# Side-chain changes in an antibody Fv modelled against ribosomal protein uS9

The site on uS9, a protein of the bacterial small ribosomal subunit, posed a problem of polar recognition. It consisted largely of loops that mixed acidic and basic side chains with glycines and small hydrophobic residues, so a binder had to satisfy both kinds of charge and fit closely against exposed backbone. All structures and binding effects described here were computed, and none was measured.

Target sequence: MAAVVEEALGTGRRKTSVARVRVRAGSGKITINSRELDEFFRVPQDRNAVLAPLDHCEVRENVDVIIRVHGGGTTGQAGACMQGIARALMKHDSDLEPKLRERNFLSRDSRMKERKKPGLHGARRGTQFSKR

Starting Fv: VH: DVQLQESGPSLVKPSQTLSLTCSVTGDSITNGYWSWIRKFPGNRLEYMGYVSYDGGTLYNPSLKSRISITRDTSKNQYYLDLNSVTTEDTATYYCANRALEYWGQGTLVTVSA VL: DIVLTQSPATLSVTPGNSVSLSCRASQSVGLRLHWYQQKSHESPRLLIKYANILASGIPSRFRGRGRGTRFRLSINSVETEDFGMYFCQQSSSKIYTFGGGTKLEIK

Computed backbone of the complex, before any changes:
Amino acid sequence: MAAVVEEALGTGRRKTSVARVRVRAGSGKITINSRELDEFFRVPQDRNAVLAPLDHCEVRENVDVIIRVHGGGTTGQAGACMQGIARALMKHDSDLEPKLRERNFLSRDSRMKERKKPGLHGARRGTQFSKR
Amino acid sequence: DVQLQESGPSLVKPSQTLSLTCSVTGDSITNGYWSWIRKFPGNRLEYMGYVSYDGGTLYNPSLKSRISITRDTSKNQYYLDLNSVTTEDTATYYCANRALEYWGQGTLVTVSA
Amino acid sequence: DIVLTQSPATLSVTPGNSVSLSCRASQSVGLRLHWYQQKSHESPRLLIKYANILASGIPSRFRGRGRGTRFRLSINSVETEDFGMYFCQQSSSKIYTFGGGTKLEIK
């Protein structure tokens, strides 16, 4: 059933990092541990990871995101934030689930989103080059 | 507690540039997205575009290369420039946040020879 | 562009009666449809978010419903302060569009 709720919560984890994410209808504000996105995540790759579910769903400017994150290093924290945002987004607007699953934002192993797999098993063709 | 207020000239001649300022208090324009909207005579509303927390912009294609939205974070202000205006640009201009929950009071700009 | 068509253009009502305003979208906007009130010489005031969520400070006599392409705003027991213009707005696309408005006036 499709629904939009004003505020939704999601928890993301990556290695030892845990992010508690609140998503609500809003104007594109992002706050992480009381700091702005660019202040908290100074490395562009980490910022882009946090923004990825919002940008892919094309809702970045229409929601406010409030995050409490702890544990691990900044890259792990960015991954935890990404997963928490995706989980909160799905609860906020269930119509976003297909887009979120296109990039595997809802899984614990989202860092593998660019790798396709046929596995390593015998397949042919494929590709068989370096894998692992 | 968020307040927005438009300022600028109320009369602009055709072919000139319409320039407006939005002053924001109670919130910082370095976070979120900040909009310009106009209302024509006859109650037609048009979303003009926004500037984002990092200076990125989105413009309504109907305004094409005539529109520019900029900001000055040190003054907590953002700006609308609309080039080459005609009488068709006569409207009340509003600034607002992206959610269109907080609006300025509006300023009527008349384009007339 | 997503075109929003509001009807009726004008609605005359005696205070105490209830009314319903219509907004139709040229293509589906899901639940991304919002309602505003604008009185003379005032800025628009957000009433309803996402089809059916009451905005902060808005009286419960306002109710929104709908999904996709057809939406309604209901005002139960209209009060004298409710007269004015009502607009719908979609946020399904990055460039918002607005309906042409319904004027609610005293009969």

Numbering is sequential along each chain rather than following an antibody scheme. The prefixes H: and L: mark the binder's heavy and light chains, and unprefixed residues belong to the target. Each mutant was made from, and compared with, the incumbent, meaning the best design up to that point.

## 1. H:Y33L/H:N97T

The H:Y33L/H:N97T mutant probably bound far less strongly. In the incumbent, H:Tyr33 lay against Gly28, Arg60 and Glu61, hydrogen-bonded to Arg60 and paired backbone to backbone with Ser27, which H:Asn97 also hydrogen-bonded. The mutant could not be placed reliably, perhaps because both changes disturbed the hold on one loop.

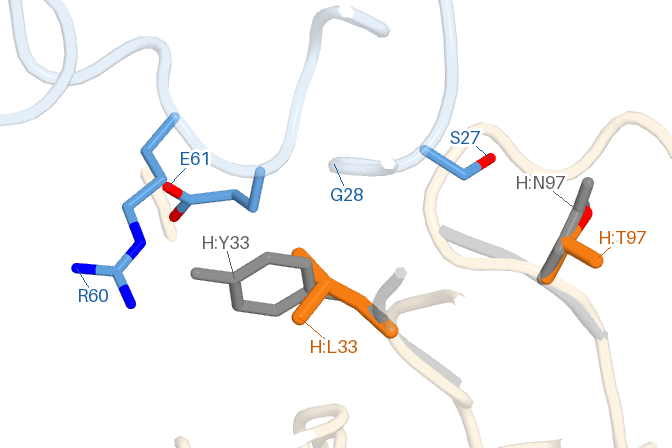
H:Y33L/H:N97T laid onto the incumbent's pose near Ser27, Gly28, Arg60 and Glu61, with old side chains gray, new ones orange and target residues blue. Throughout, dashed lines are the polar contacts of just the one model drawn; the text goes by what most predictions agree on, which may be fewer bonds.

## 2. H:G32Y/H:R98A

For H:G32Y/H:R98A, predicted binding moved sharply downward. H:Gly32 had only grazed Ser27, Gly28 and Lys29, while H:Arg98 in CDR-H3 had rested on Ser27 and formed a salt bridge with Glu61. No dependable complex emerged. Tyrosine may have crowded the loop, and alanine could not pair with Glu61.

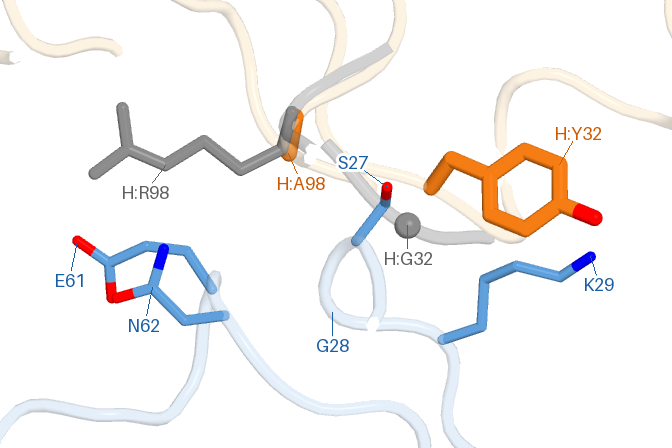
H:G32Y/H:R98A overlaid on the incumbent's pose near Ser27, Lys29 and Glu61.

## 3. H:Y53W/H:R98K

H:Y53W/H:R98K brought a large decline in predicted affinity, and its pose was uncertain. Tryptophan removed the hydroxyl of H:Tyr53, a residue that had touched and hydrogen-bonded Arg60. Lysine preserved the charge facing Glu61 but lacked arginine's flat guanidinium group. Either change could have been responsible.

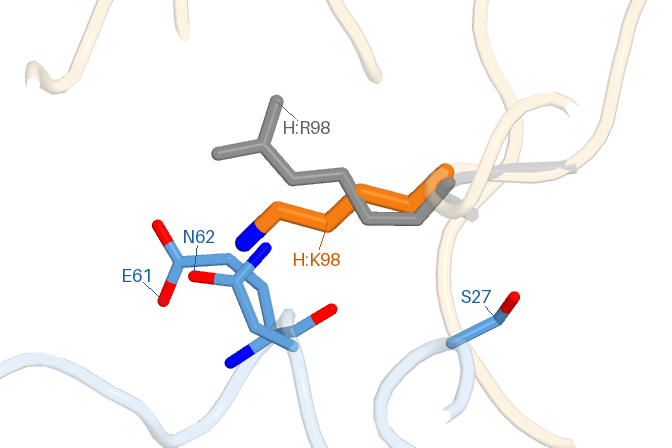
H:R98K overlaid on the incumbent's pose near Ser27, Glu61 and Asn62.

## 4. L:R32L/L:Y50H

The L:R32L/L:Y50H mutant was expected to bind much more weakly, and its position on the target was unresolved. Leucine could not reproduce the salt bridge from L:Arg32 to Asp93. Histidine offered a smaller, more polar ring where L:Tyr50 had covered the hydrophobic Val4 and Ala25.

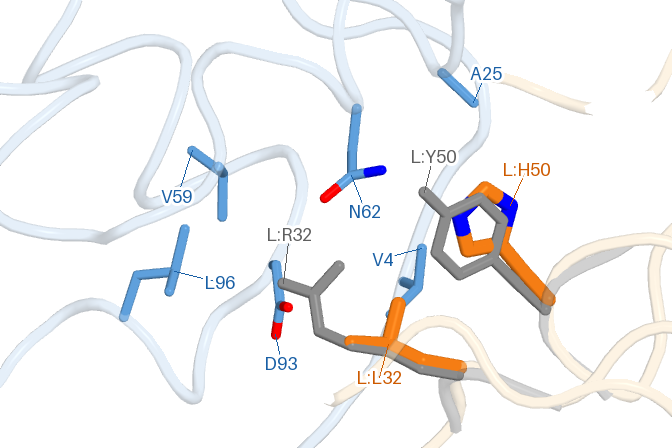
L:R32L/L:Y50H overlaid on the incumbent's pose near Val4, Ala25 and Asp93.

## 5. H:R98F

With H:R98F alone, modelled binding fell steeply, and no trustworthy pose remained. Phenylalanine supplied bulk but neither charge nor hydrogen-bond donors. This suggested that filling the space beside Ser27 was no substitute for pairing with Glu61.

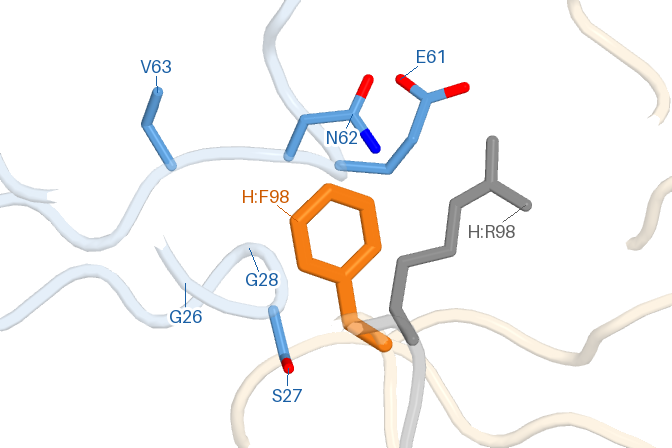
H:R98F overlaid on the incumbent's pose near Ser27 and Glu61.

## 6. L:L31K/L:I95P

Predicted affinity for L:L31K/L:I95P was far below the incumbent's. L:Leu31 had leaned on Ala3 and Val4, whereas L:Ile95 had no persistent target contact. The mutant's placement was unreliable. Lysine put a charge by a hydrophobic patch, and proline might have distorted CDR-L3, where L:Lys94 and L:Tyr96 held Glu61 and Asn62.

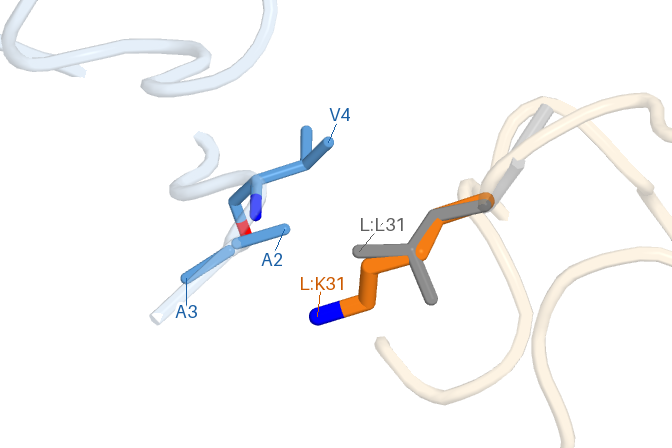
L:L31K overlaid on the incumbent's pose near Ala2, Ala3 and Val4.

## 7. H:Y33F/H:Y53V

The H:Y33F/H:Y53V mutant probably bound much less tightly and gave no settled complex. Both tyrosines had hydrogen-bonded to Arg60. Both hydroxyls were now gone, as was the ring at H:53, so lost polar contact could not be distinguished from lost packing.

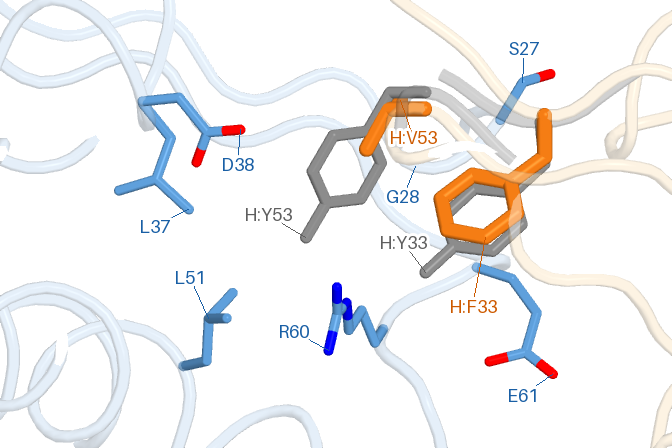
H:Y33F/H:Y53V overlaid on the incumbent's pose near Gly28, Arg60 and Glu61.

## 8. H:Y33S/H:Y50G

H:Y33S/H:Y50G sent predicted binding strongly downward, leaving the pose in doubt. Both tyrosines had pressed against Glu61. Serine and glycine presumably left too little surface to enclose that side chain.

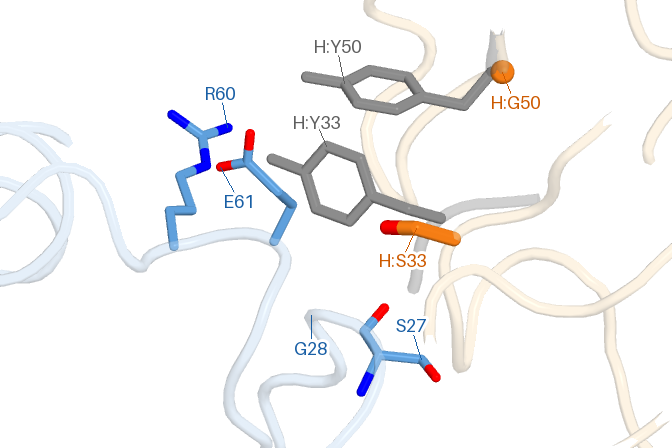
H:Y33S/H:Y50G overlaid on the incumbent's pose near Arg60 and Glu61.

## 9. H:R98E

H:R98E produced a large drop in computed affinity, with no credible placement. It put a carboxylate where arginine had paired with Glu61, likely turning attraction into repulsion. Since the neutral phenylalanine had also fared poorly, losing arginine may have been sufficient.

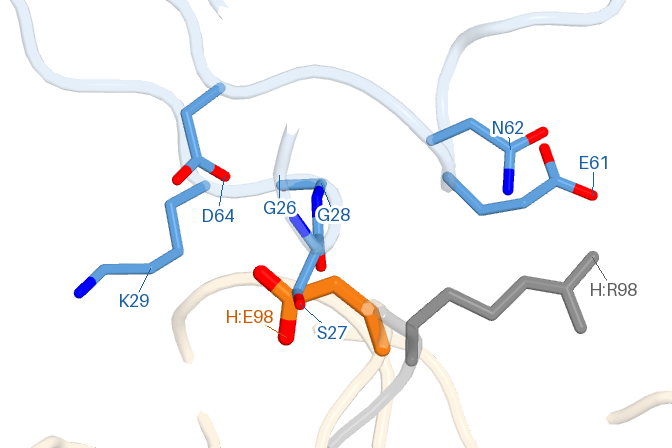
H:R98E overlaid on the incumbent's pose near Ser27, Glu61 and Asn62.

## 10. H:T30K/H:Y33E

The H:T30K/H:Y33E mutant was predicted to bind far more weakly, and its binding mode was undetermined. H:Thr30 had hydrogen-bonded to Glu36, a plausible partner for lysine too. Glutamate at H:33 seemed the likelier liability, because it removed the ring and brought negative charge near Glu61.

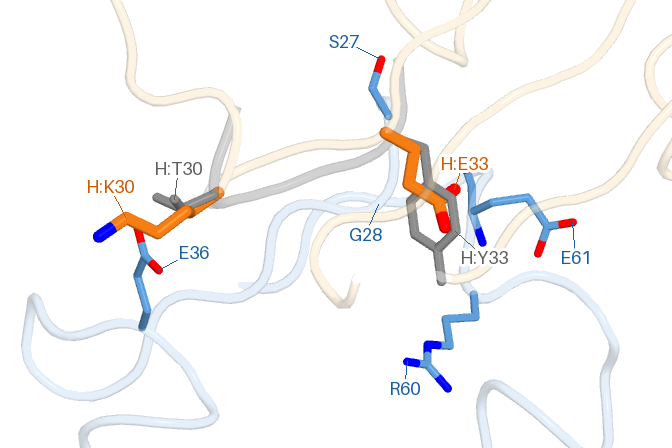
H:T30K/H:Y33E overlaid on the incumbent's pose near Glu36, Arg60 and Glu61.

## 11. H:Y53W/L:K94Y

For H:Y53W/L:K94Y, expected binding shifted far downward, and no convincing pose was found. Tyrosine could not sustain the salt bridge from L:Lys94 to Glu61, while tryptophan again altered the ring beside Arg60. Both tryptophan mutants carried a second change, so its own cost remained unknown.

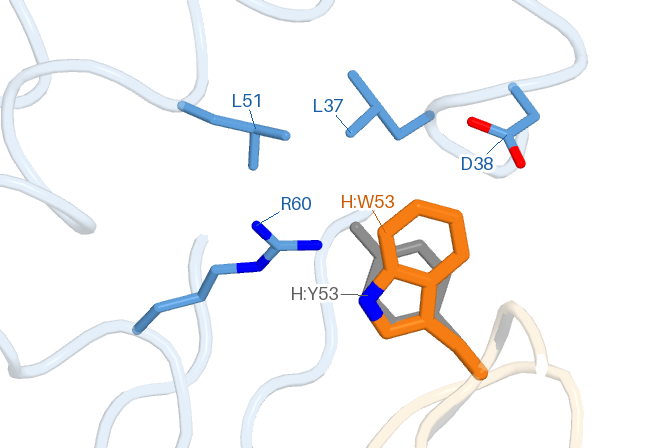
H:Y53W overlaid on the incumbent's pose near Leu37, Asp38, Leu51 and Arg60.

## 12. H:D27S/H:R98F

H:D27S/H:R98F fell well short of the incumbent in predicted affinity and could not be positioned with confidence. It removed the charges that had paired H:Asp27 with Lys29 and H:Arg98 with Glu61. Because H:R98F alone had caused a large decline, little could be inferred about serine.

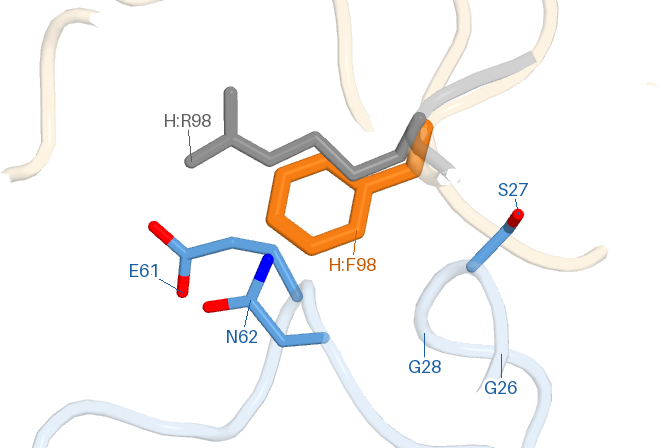
H:R98F overlaid on the incumbent's pose near Gly26, Ser27 and Glu61.

## 13. H:N97D

The H:N97D mutant probably bound far less strongly, and its pose was indefinite. H:Asn97 had touched and hydrogen-bonded Ser27. Aspartate kept the shape but added negative charge and could only accept hydrogen bonds. Since serine can donate one, this contact did not readily explain the loss.

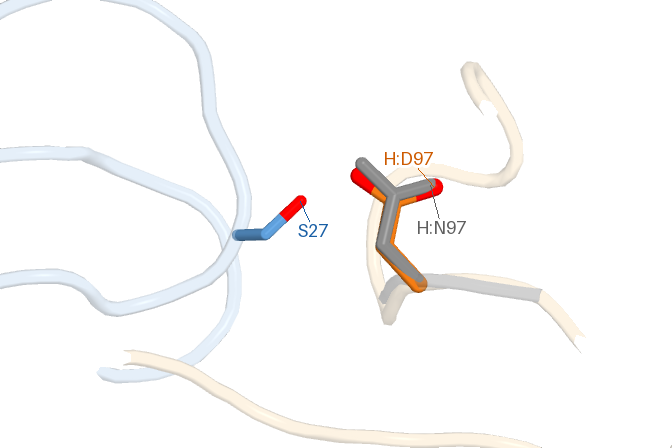
H:N97D overlaid on the incumbent's pose beside Ser27.

## 14. L:K49R/L:Y50S

With L:K49R/L:Y50S, computed binding dropped sharply, and no reliable arrangement was obtained. The framework residue L:Lys49 had formed a salt bridge with Glu6, which arginine could in principle retain. Removing the L:Tyr50 ring from Val4 and Ala25 was the more plausible cause, although it was not isolated.

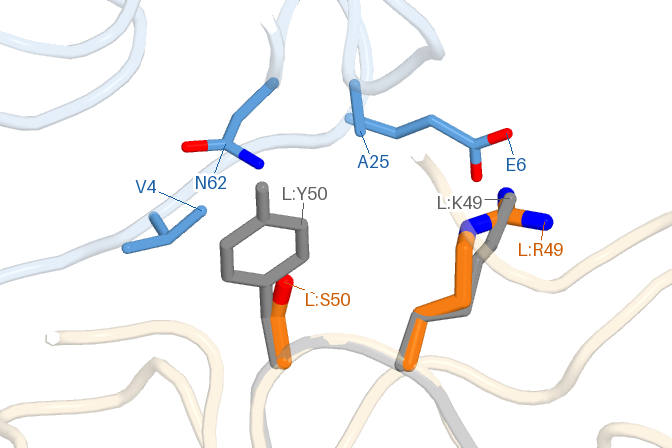
L:K49R/L:Y50S overlaid on the incumbent's pose near Val4, Glu6 and Ala25.

## 15. H:T30K/L:L31K

H:T30K/L:L31K improved predicted affinity and replaced the starting design as the incumbent. H:Lys30 rested against Glu36 in place of threonine's hydrogen bond. L:Lys31 only brushed Ala2, Ala3 and Val4, where leucine had made firmer contact with the latter two.

These contacts did not explain the gain, although added positive charge near Glu36, Asp93 and Asp95 may have helped. The result suggested that the losses in mutants 6 and 10 owed more to L:I95P and H:Y33E than to the lysines.

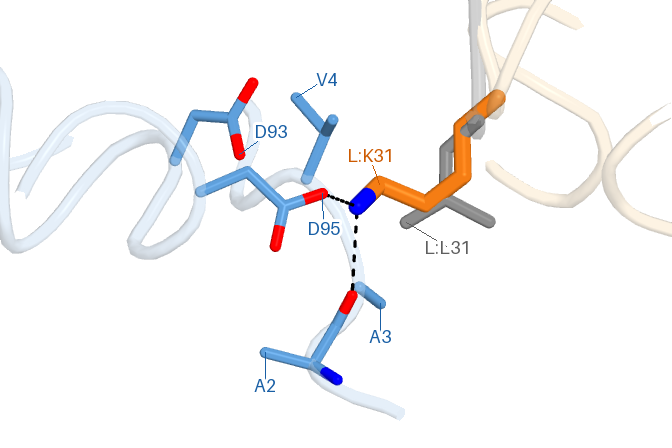
L:L31K shown with Ala2, Ala3, Val4, Asp93 and Asp95.

## 16. H:N97D

Added to the new incumbent, H:N97D was predicted to strengthen binding and was carried forward. Aspartate kept asparagine's packing and hydrogen bond with Ser27, and H:Trp34 gained contact with Lys29.

The same change had been strongly unfavorable in mutant 13, which differed only in lacking the two lysines. They may have offset the added negative charge or steadied the complex, but the local contacts did not account for the reversal.

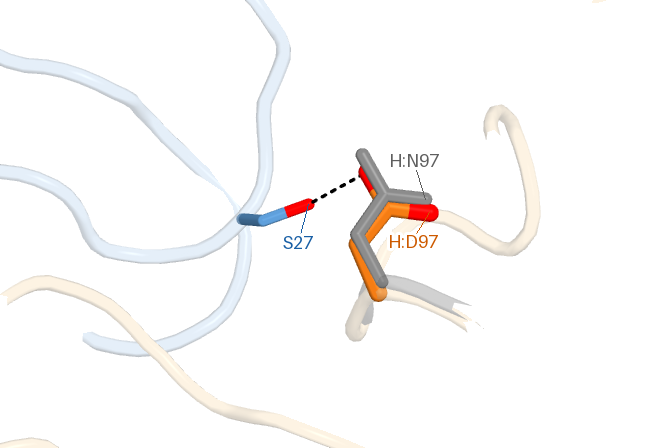
H:N97D shown beside Ser27.

## 17. H:S28T/L:I53L

H:S28T/L:I53L moved predicted binding upward and became the incumbent. H:Thr28, like the serine before it, made only glancing contact with Glu36. L:Ile53 had by then been touching Val4 and Glu6, and leucine kept only Glu6.

Elsewhere, L:Lys31 gained salt bridges with Asp93 and Asp95 and a hydrogen bond to the Ala2 backbone. A small repositioning of the light chain may have allowed this, but neither change could be credited alone.

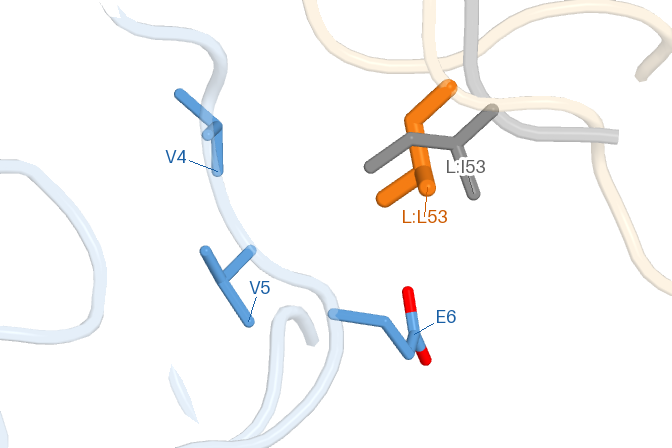
L:I53L shown with Val4, Val5 and Glu6.

## The final design

Mutant 17 was the best design overall, carrying H:S28T/H:T30K/H:N97D/L:L31K/L:I53L. Its interface was modelled with confidence, and its predicted binding was far stronger than that of the starting Fv.

Final Fv: VH: DVQLQESGPSLVKPSQTLSLTCSVTGDTIKNGYWSWIRKFPGNRLEYMGYVSYDGGTLYNPSLKSRISITRDTSKNQYYLDLNSVTTEDTATYYCADRALEYWGQGTLVTVSA VL: DIVLTQSPATLSVTPGNSVSLSCRASQSVGKRLHWYQQKSHESPRLLIKYANLLASGIPSRFRGRGRGTRFRLSINSVETEDFGMYFCQQSSSKIYTFGGGTKLEIK

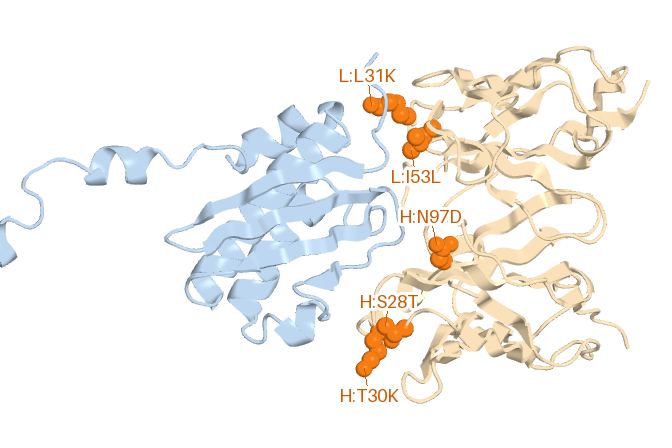
The whole final complex, with the target pale blue, the binder pale orange and side chains that differ from the start as orange spheres.

## What the target wanted from a binder

The predictions favored positive side chains opposite the target's carboxylates. H:Arg98 had the clearest support, and it shared Glu61 with L:Lys94. L:Lys49 paired with Glu6, L:Lys31 with Asp93 and Asp95, and L:Arg67 with Asp95, while H:Lys30 lay against Glu36.

The loop from Gly26 to Lys29 was held by close polar contacts. H:Asp97 and the backbones of H:Tyr33 and H:Ala99 hydrogen-bonded to Ser27, and H:Asp27 paired with Lys29. Nearby, H:Asn31 bonded to the Ile30 backbone, while L:Arg32 and L:Tyr96 bonded to Asn62.

Tyrosine was favored at H:33, H:50 and H:53 around Arg60 and Glu61, and at L:50 over Val4 and Ala25, although none was replaced singly. Their rings may have mattered most, since the final design lacked the original hydrogen bonds to Arg60.

The predictions argued against replacing H:Arg98 or stripping those rings and, less directly, against bulk at H:32 or proline at L:95. They favored aspartate at H:97 only once the lysines at H:30 and L:31 were in place.